Student: A phenylalanine sits on a helix in the middle of this site, on the ABL domain of the Escherichia coli sensor histidine kinase RcsC. What suits the surface around it?

The target is: SGKRCWLAVRNASLCQFLETSLQRSGIVVTTYEGQEPTPEDVLITDEVVSKKWQGRAVVTFCRRHIGIPLEKAPGEWVHSVAAPHELPALLARIYLIEMES

The starting 92-residue minibinder is: MSLFEQLREAIDKVAKRLAGEDGKRFERIAKKIRKIVDEVEADPEPPPDDIENLYWILDFLYMLQKTSKPKILLNFLEFFVDLTMRVRKRRQ

The two are predicted to dock like this:
Amino acid sequence: SGKRCWLAVRNASLCQFLETSLQRSGIVVTTYEGQEPTPEDVLITDEVVSKKWQGRAVVTFCRRHIGIPLEKAPGEWVHSVAAPHELPALLARIYLIEMES
Amino acid sequence: MSLFEQLREAIDKVAKRLAGEDGKRFERIAKKIRKIVDEVEADPEPPPDDIENLYWILDFLYMLQKTSKPKILLNFLEFFVDLTMRVRKRRQ
Repeated sequence: SGKRCWLAVRNASLCQFLETSLQRSGIVVTTYEGQEPTPEDVLITDEVVSKKWQGRAVVTFCRRHIGIPLEKAPGEWVHSVAAPHELPALLARIYLIEMES
Repeated sequence: MSLFEQLREAIDKVAKRLAGEDGKRFERIAKKIRKIVDEVEADPEPPPDDIENLYWILDFLYMLQKTSKPKILLNFLEFFVDLTMRVRKRRQ
């Protein structure tokens, strides 16, 4: 197992935007299909997350968060990013933290 | 004020702010945005993703009104707008 960035983005325009932007930054993402994450995995999504993510972090692009609070994963907190262009910088910070551990 | 009116107003404000090469580039992008806005406004039941994408475009426009580095944001905006146009075309 290794560090994985999983993509679960329903909006086709946003999905293609994120995939391309991340690939240009040297970050490989894989389509999330319900695989069990390792503790170091990050989920990138535009959906309301209805169950606890057991990986390192969730990055969400859901403009409307209605009625379902995200539970804090053990030792980690969920990030919400309102602007898609901020994702490369956020992921760079995540990778820096991982380099230190 | 409607989403569509907000978009047209935001386009005008960015156009007034950007000059030279950045301004010319923005005018080309703005034509594409206006086309999407007009088409979605005319649709009595627009797909939810089209509305969502217009809100993301509006966020980019608001950032372009403030940024000291417009070239980076113009790159992201143009790419997102082109993707939105492509997705809409595939639907038709």

Tutor: The binder meets that residue, target F17, with helix 4, while helix 3 lies by target R10, N11 and R63. Every structure and outcome here is a computed view of the interface, not a lab measurement. Swapped residues are the binder's, and the partners they touch are the target's.

Student: W56 touches F61, R63, A82 and P84; F76 touches F17 and H85; L83 touches Q16 and F17. Tell me whether W56H+F76S+L83Q affects binding.

Tutor: It seems to: predicted binding weakens. S76 keeps its partners, but H56 and Q83 only graze the target, suggesting lost hydrophobic packing.

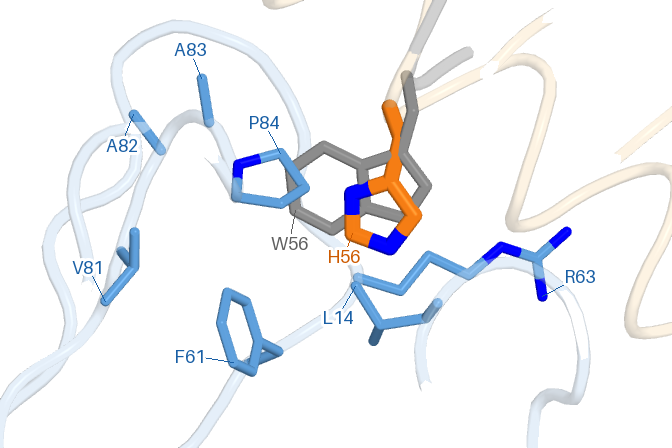
W56H near target F61, R63 and P84, with the old side chain gray, the new orange and target residues blue. Here and below, any dashes link polar atoms that lie close in one sampled model; a bond that most other predictions lack is treated as absent in the text.

Student: F80 rests on S13 and F17, L83 on Q16 and F17, and V87 on A12 and S13. Does F80Y+L83Y+V87Q make a better or worse binder?

Tutor: Probably a worse one, as modelled. The tyrosines hydrogen-bond to S13's backbone and T20, but binder M63 and L73 leave H85, perhaps displaced by the added bulk.

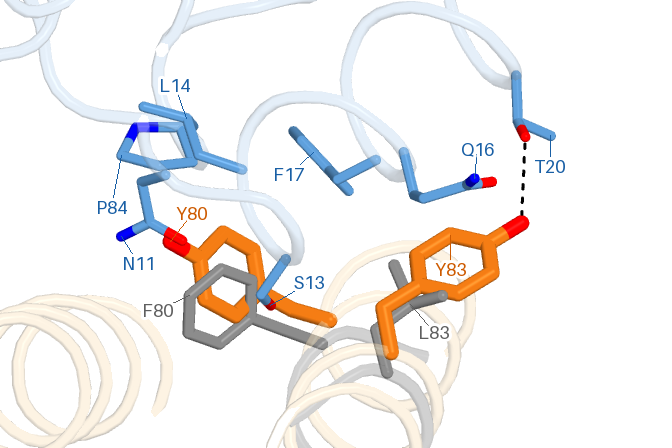
F80Y+L83Y near target S13, F17 and T20.

Student: D49 salt-bridges R10, while N53 and T84 hydrogen-bond to N11 and S13 respectively. With D49Y+N53H+T84Q, does the binder hold on differently?

Tutor: Yes, its predicted hold is far weaker. No reliable pose emerges; these polar contacts may help position the helices.

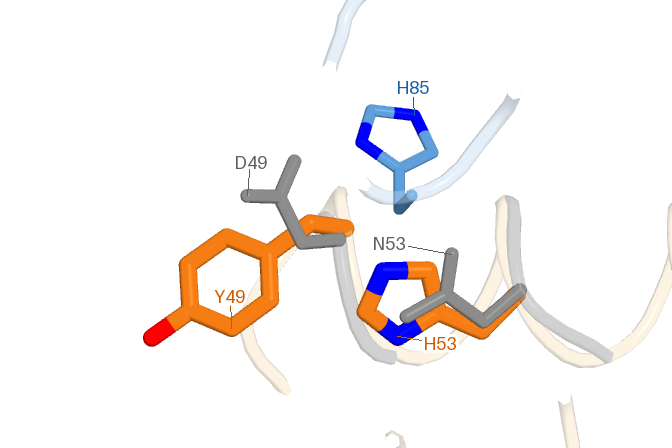
D49Y+N53H with target H85, the old binder overlaid on the new pose.

Student: W56 lies against F61, R63, A82 and P84, while F76 and L83 flank F17. I'm considering ordering W56F+F76Y+L83S. Better or worse?

Tutor: Far better in predicted binding, making it the best design so far. F56 touches C62, R63 and P84; Y76 spans F17, S21, L87 and P88; S83 hydrogen-bonds to F17's backbone. Broader aromatic contact and a small serine may seat helix 4 better, though no swap is isolated.

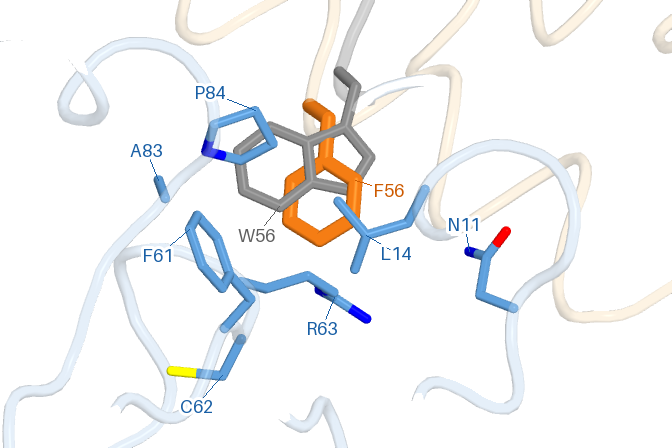
W56F near target C62, R63 and P84.

Student: In that design N53 bonds to N11, loop residue K69 touches S101, and I72 touches P88, M99 and S101. Is binding better with N53S+K69T+I72S?

Tutor: No, it is predicted to be far worse. S53 still bonds to N11, but T69 and S72 lose steady contact. Either that lost edge or the shorter side chain at 53 could matter.

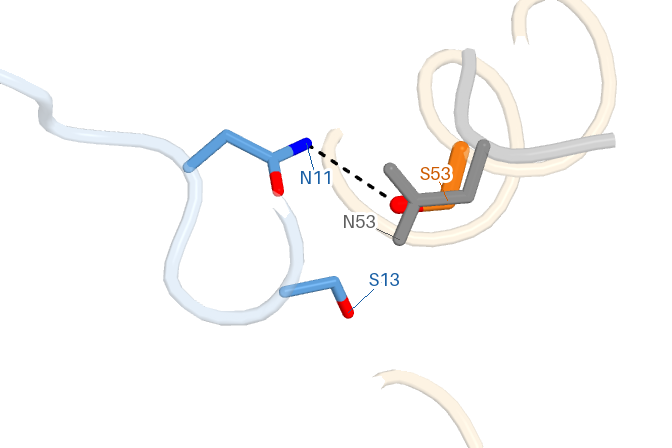
N53S near target N11 and S13.

Student: Loop residue P47 has no steady partner, S83 bonds to F17, and R86 grazes Q16. What's the verdict on P47E+S83A+R86N?

Tutor: Indifferent: no real predicted change. E47 and N86 stay peripheral. A83 fits against S13, Q16 and F17 without the hydrogen bond, so smallness may matter more than the hydroxyl.

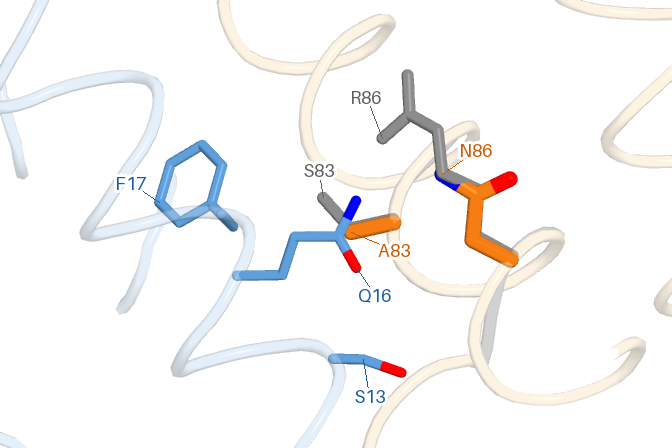
S83A+R86N near target S13, Q16 and F17.

Student: D49 pairs with R10; F56 touches C62, R63 and P84; F79 covers F17, T20 and R24. Does D49H+F56I+F79E affect binding?

Tutor: It seems to: computed binding weakens. E79 gains a salt bridge to R24, but H49 loses the one to R10 and I56 keeps only P84. Those losses likely outweigh the gain.

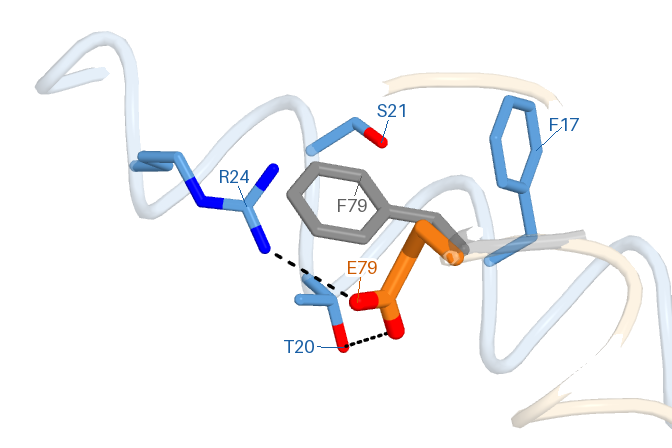
F79E near target F17, T20 and R24.

Student: F56 sits on C62, R63 and P84, D59 touches H85, and T84 bonds to S13. Does F56W+D59V+T84L make a better or worse binder?

Tutor: A far worse one, by prediction. W56 adds I66 and A83, V59 still meets H85, and L84 touches S13 without bonding. Making two polar positions greasy may be the cost.

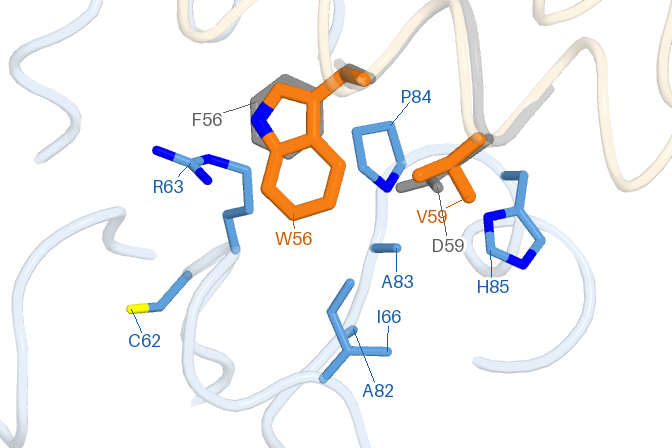
F56W+D59V near target R63, P84 and H85.

Student: I72 reaches P88, M99 and S101, while F79 and S83 both meet F17. Does I72W+F79L+S83T change the hold?

Tutor: Not really, as modelled. W72 keeps P88, L79 keeps F17 and T20, and T83 keeps S13 and Q16, apparently enough packing.

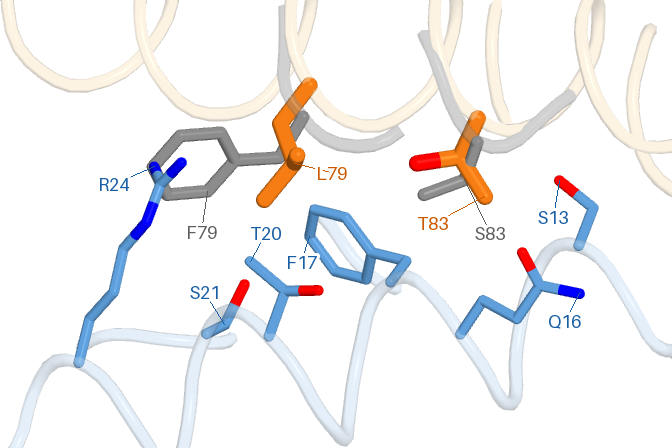
F79L+S83T near target Q16, F17 and T20.

Student: P48 has no steady partner, I72 reaches the target's tail, and F79 covers F17, T20 and R24. Would P48D+I72E+F79I be better or worse to order?

Tutor: Neither; expected binding is about the same. D48 stays free, E72 touches only P88, and I79 keeps F17 and T20, so position 79 seems not to need a ring.

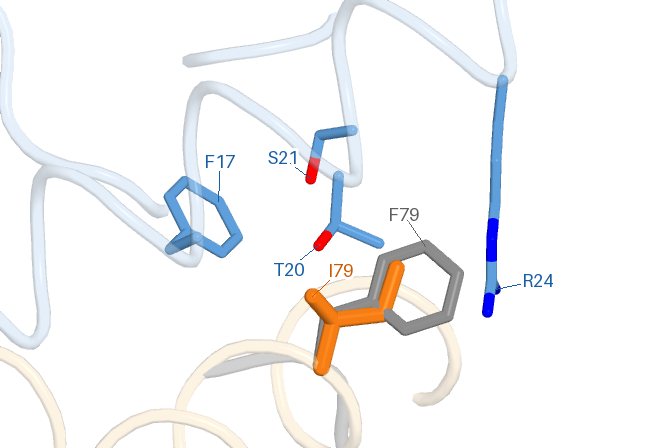
F79I near target F17 and T20.

Student: F56 meets C62, R63 and P84; K69 meets S101; Y76 spans F17, S21, L87 and P88. Is binding better with F56W+K69N+Y76E?

Tutor: No, about the same in prediction. N69 loses contact, while E76 keeps F17 and P88 and hydrogen-bonds to S21. W56 adds F61 and A83, possibly offsetting the lost tyrosine.

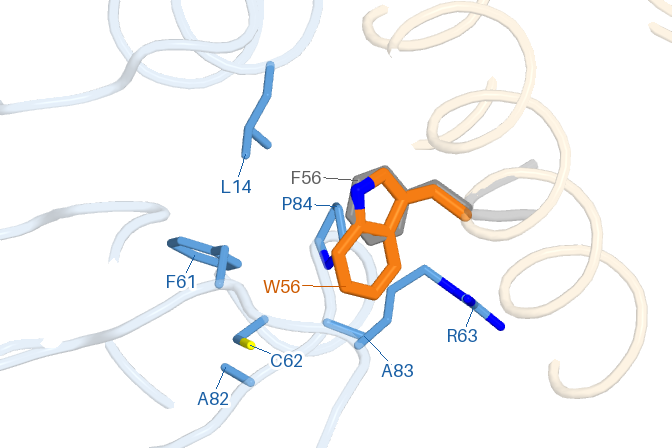
F56W near target F61, A83 and P84.

Student: N53 bonds to N11, Y76 lies between F17 and P88, and F80 covers L14 and F17. What's the verdict on N53A+Y76V+F80M?

Tutor: Unfavorable: far weaker predicted binding, with no dependable placement. Removing a hydrogen-bonding amide and two rings together may leave too little anchorage.

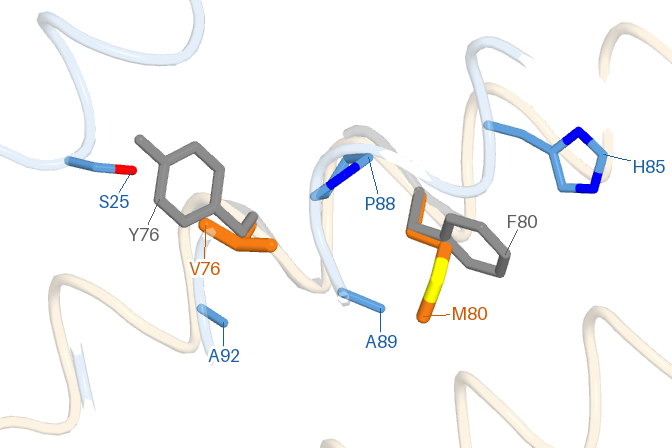
Y76V+F80M with target H85 and P88, the old binder overlaid on the new pose.

Student: D59 touches H85, S83 nestles against S13, Q16 and F17, and R86 brushes Q16. Tell me whether D59N+S83F+R86L affects binding.

Tutor: It seems to: modelled binding weakens greatly. N59 bonds to A82's backbone, while F83 and L86 keep the same neighbours. Phenylalanine may crowd the helices, or losing the charge at 59 may hurt.

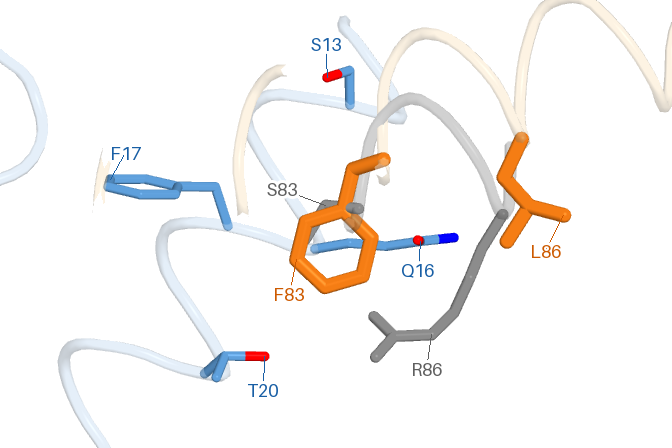
S83F+R86L near target S13, Q16 and F17.

Student: N53 bonds to N11, I72 meets P88 and the tail, and F80 meets L14 and F17. Does N53Y+I72S+F80I make a better or worse binder?

Tutor: A far worse one, the prediction says. The pose is too uncertain to read contacts from, though tyrosine may not fit where asparagine does.

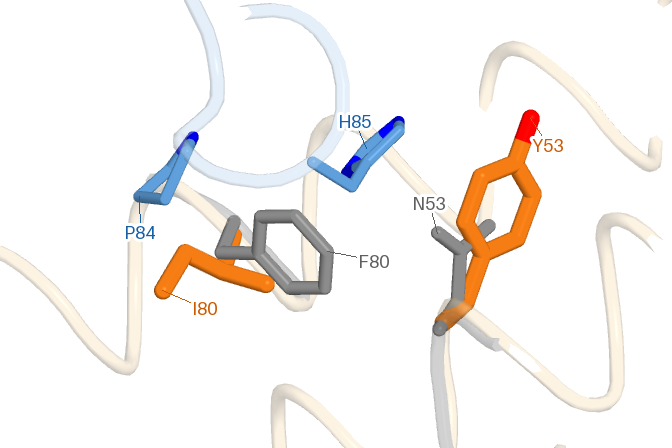
N53Y+F80I with target P84 and H85, the old binder overlaid on the new pose.

Student: E52 bonds to N11 and touches R63 near target D46; F56 meets C62, R63 and P84; R86 grazes Q16. Does E52L+F56Y+R86N change the hold?

Tutor: Yes, it is predicted to hold better, and becomes the best design so far. L52 keeps R63, and Y56 and N86 keep their partners. Less repulsion from D46 might help in this combination, but the contacts don't settle it.

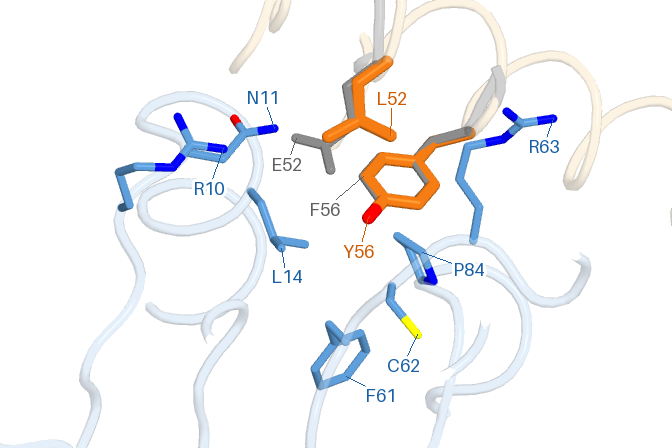
E52L+F56Y near target N11, R63 and P84.

Student: Now L52 and Y56 share R63, and Y76 spans F17, S21, L87 and P88. Would L52E+Y56W+Y76D be better or worse to order?

Tutor: Far worse; predicted binding drops sharply. E52 pairs with R10 and W56 reaches A82 and A83. D76 pairs with R24 but abandons S21, L87 and P88, probably a poor trade.

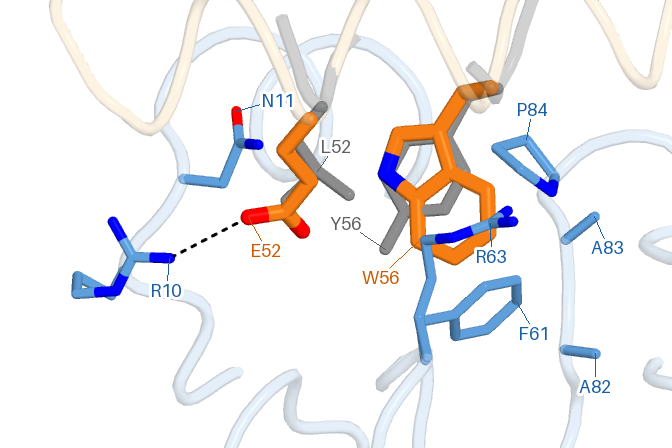
L52E+Y56W near target R10, R63 and P84.

Student: I72 touches P88 and M99, Y76 covers that same patch, and S83 bonds to F17. Is binding better with I72A+Y76E+S83A?

Tutor: No, worse as computed. A72 loses contact and binder A83 loses the bond. E76 engages S21 and R24 but leaves L87 and P88. Uncovering P88 may explain why this step fares worse than the earlier one with Y76E.

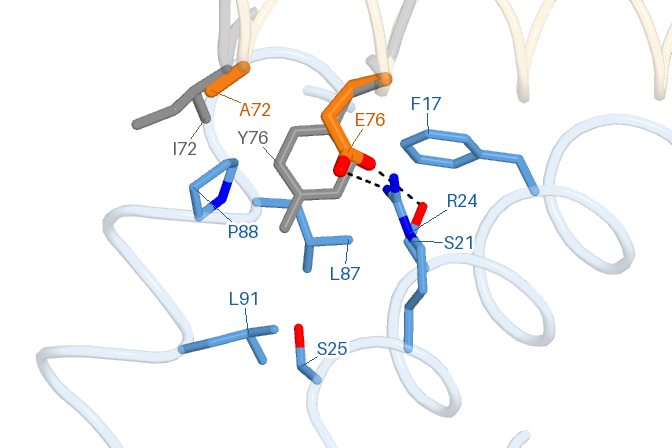
I72A+Y76E near target S21, R24 and P88.

Student: L52 touches R63; Y56 touches C62, R63 and P84; F79 covers F17, T20, S21 and R24. What's the verdict on L52E+Y56W+F79I?

Tutor: Mildly favorable: slightly stronger predicted binding, giving a new best design so far. E52 engages R10 and N11, W56 adds A83, and I79 keeps F17 and T20. The added contacts may supply the gain. L52E+Y56W also accompanies Y76D, which points to the aspartate as that step's problem.

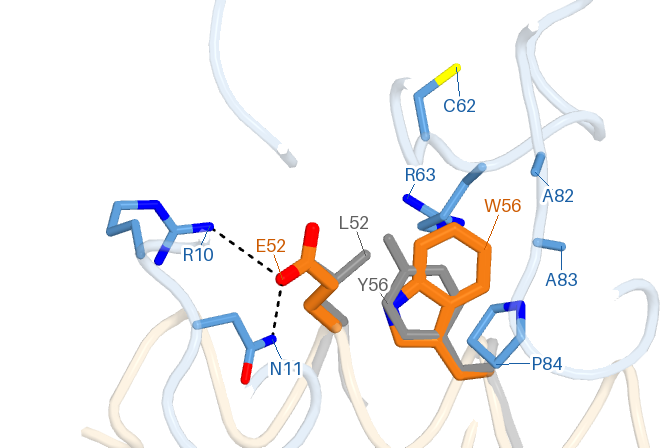
L52E+Y56W near target R10, N11 and A83.

Student: Which design is best overall?

Tutor: That one, predicted to bind far better than the start. With E52 and W56 restored, its net swaps are F76Y+F79I+L83S+R86N.

Its sequence is: MSLFEQLREAIDKVAKRLAGEDGKRFERIAKKIRKIVDEVEADPEPPPDDIENLYWILDFLYMLQKTSKPKILLNYLEIFVDSTMNVRKRRQ

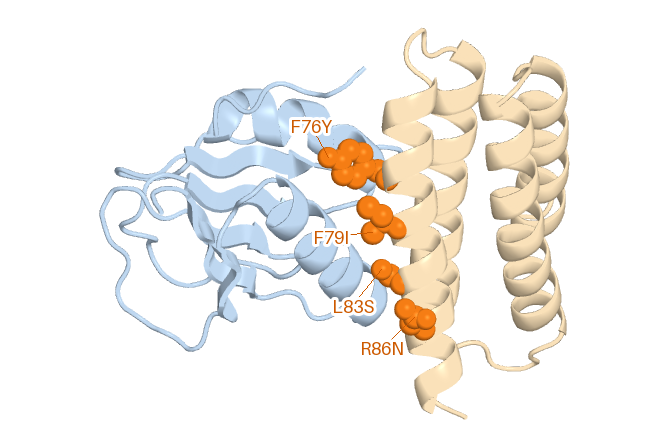
The final complex, target pale blue and binder pale orange, with side chains that differ from the start as orange spheres.

Student: What does this target want from a binder?

Tutor: The predictions favor hydrophobic cover around target F17 from helix 4: tyrosine at 76 reaching L87 and P88, phenylalanine at 80, and a nonpolar residue at 79, with or without a ring. Beside them, position 83 does best small, as serine, alanine or threonine.

On helix 3 they favor phenylalanine, tyrosine or tryptophan at 56, against target R63 and P84, plus binder D49 and N53 facing R10 and N11, and binder D59 by H85. Every step replacing N53 or D59 fares far worse, though always alongside other swaps. Positions 52 and 72 are more forgiving.

They argue against bulk at 83, stripping those polar residues from helix 3, and giving up broad packing for a salt bridge to target R24.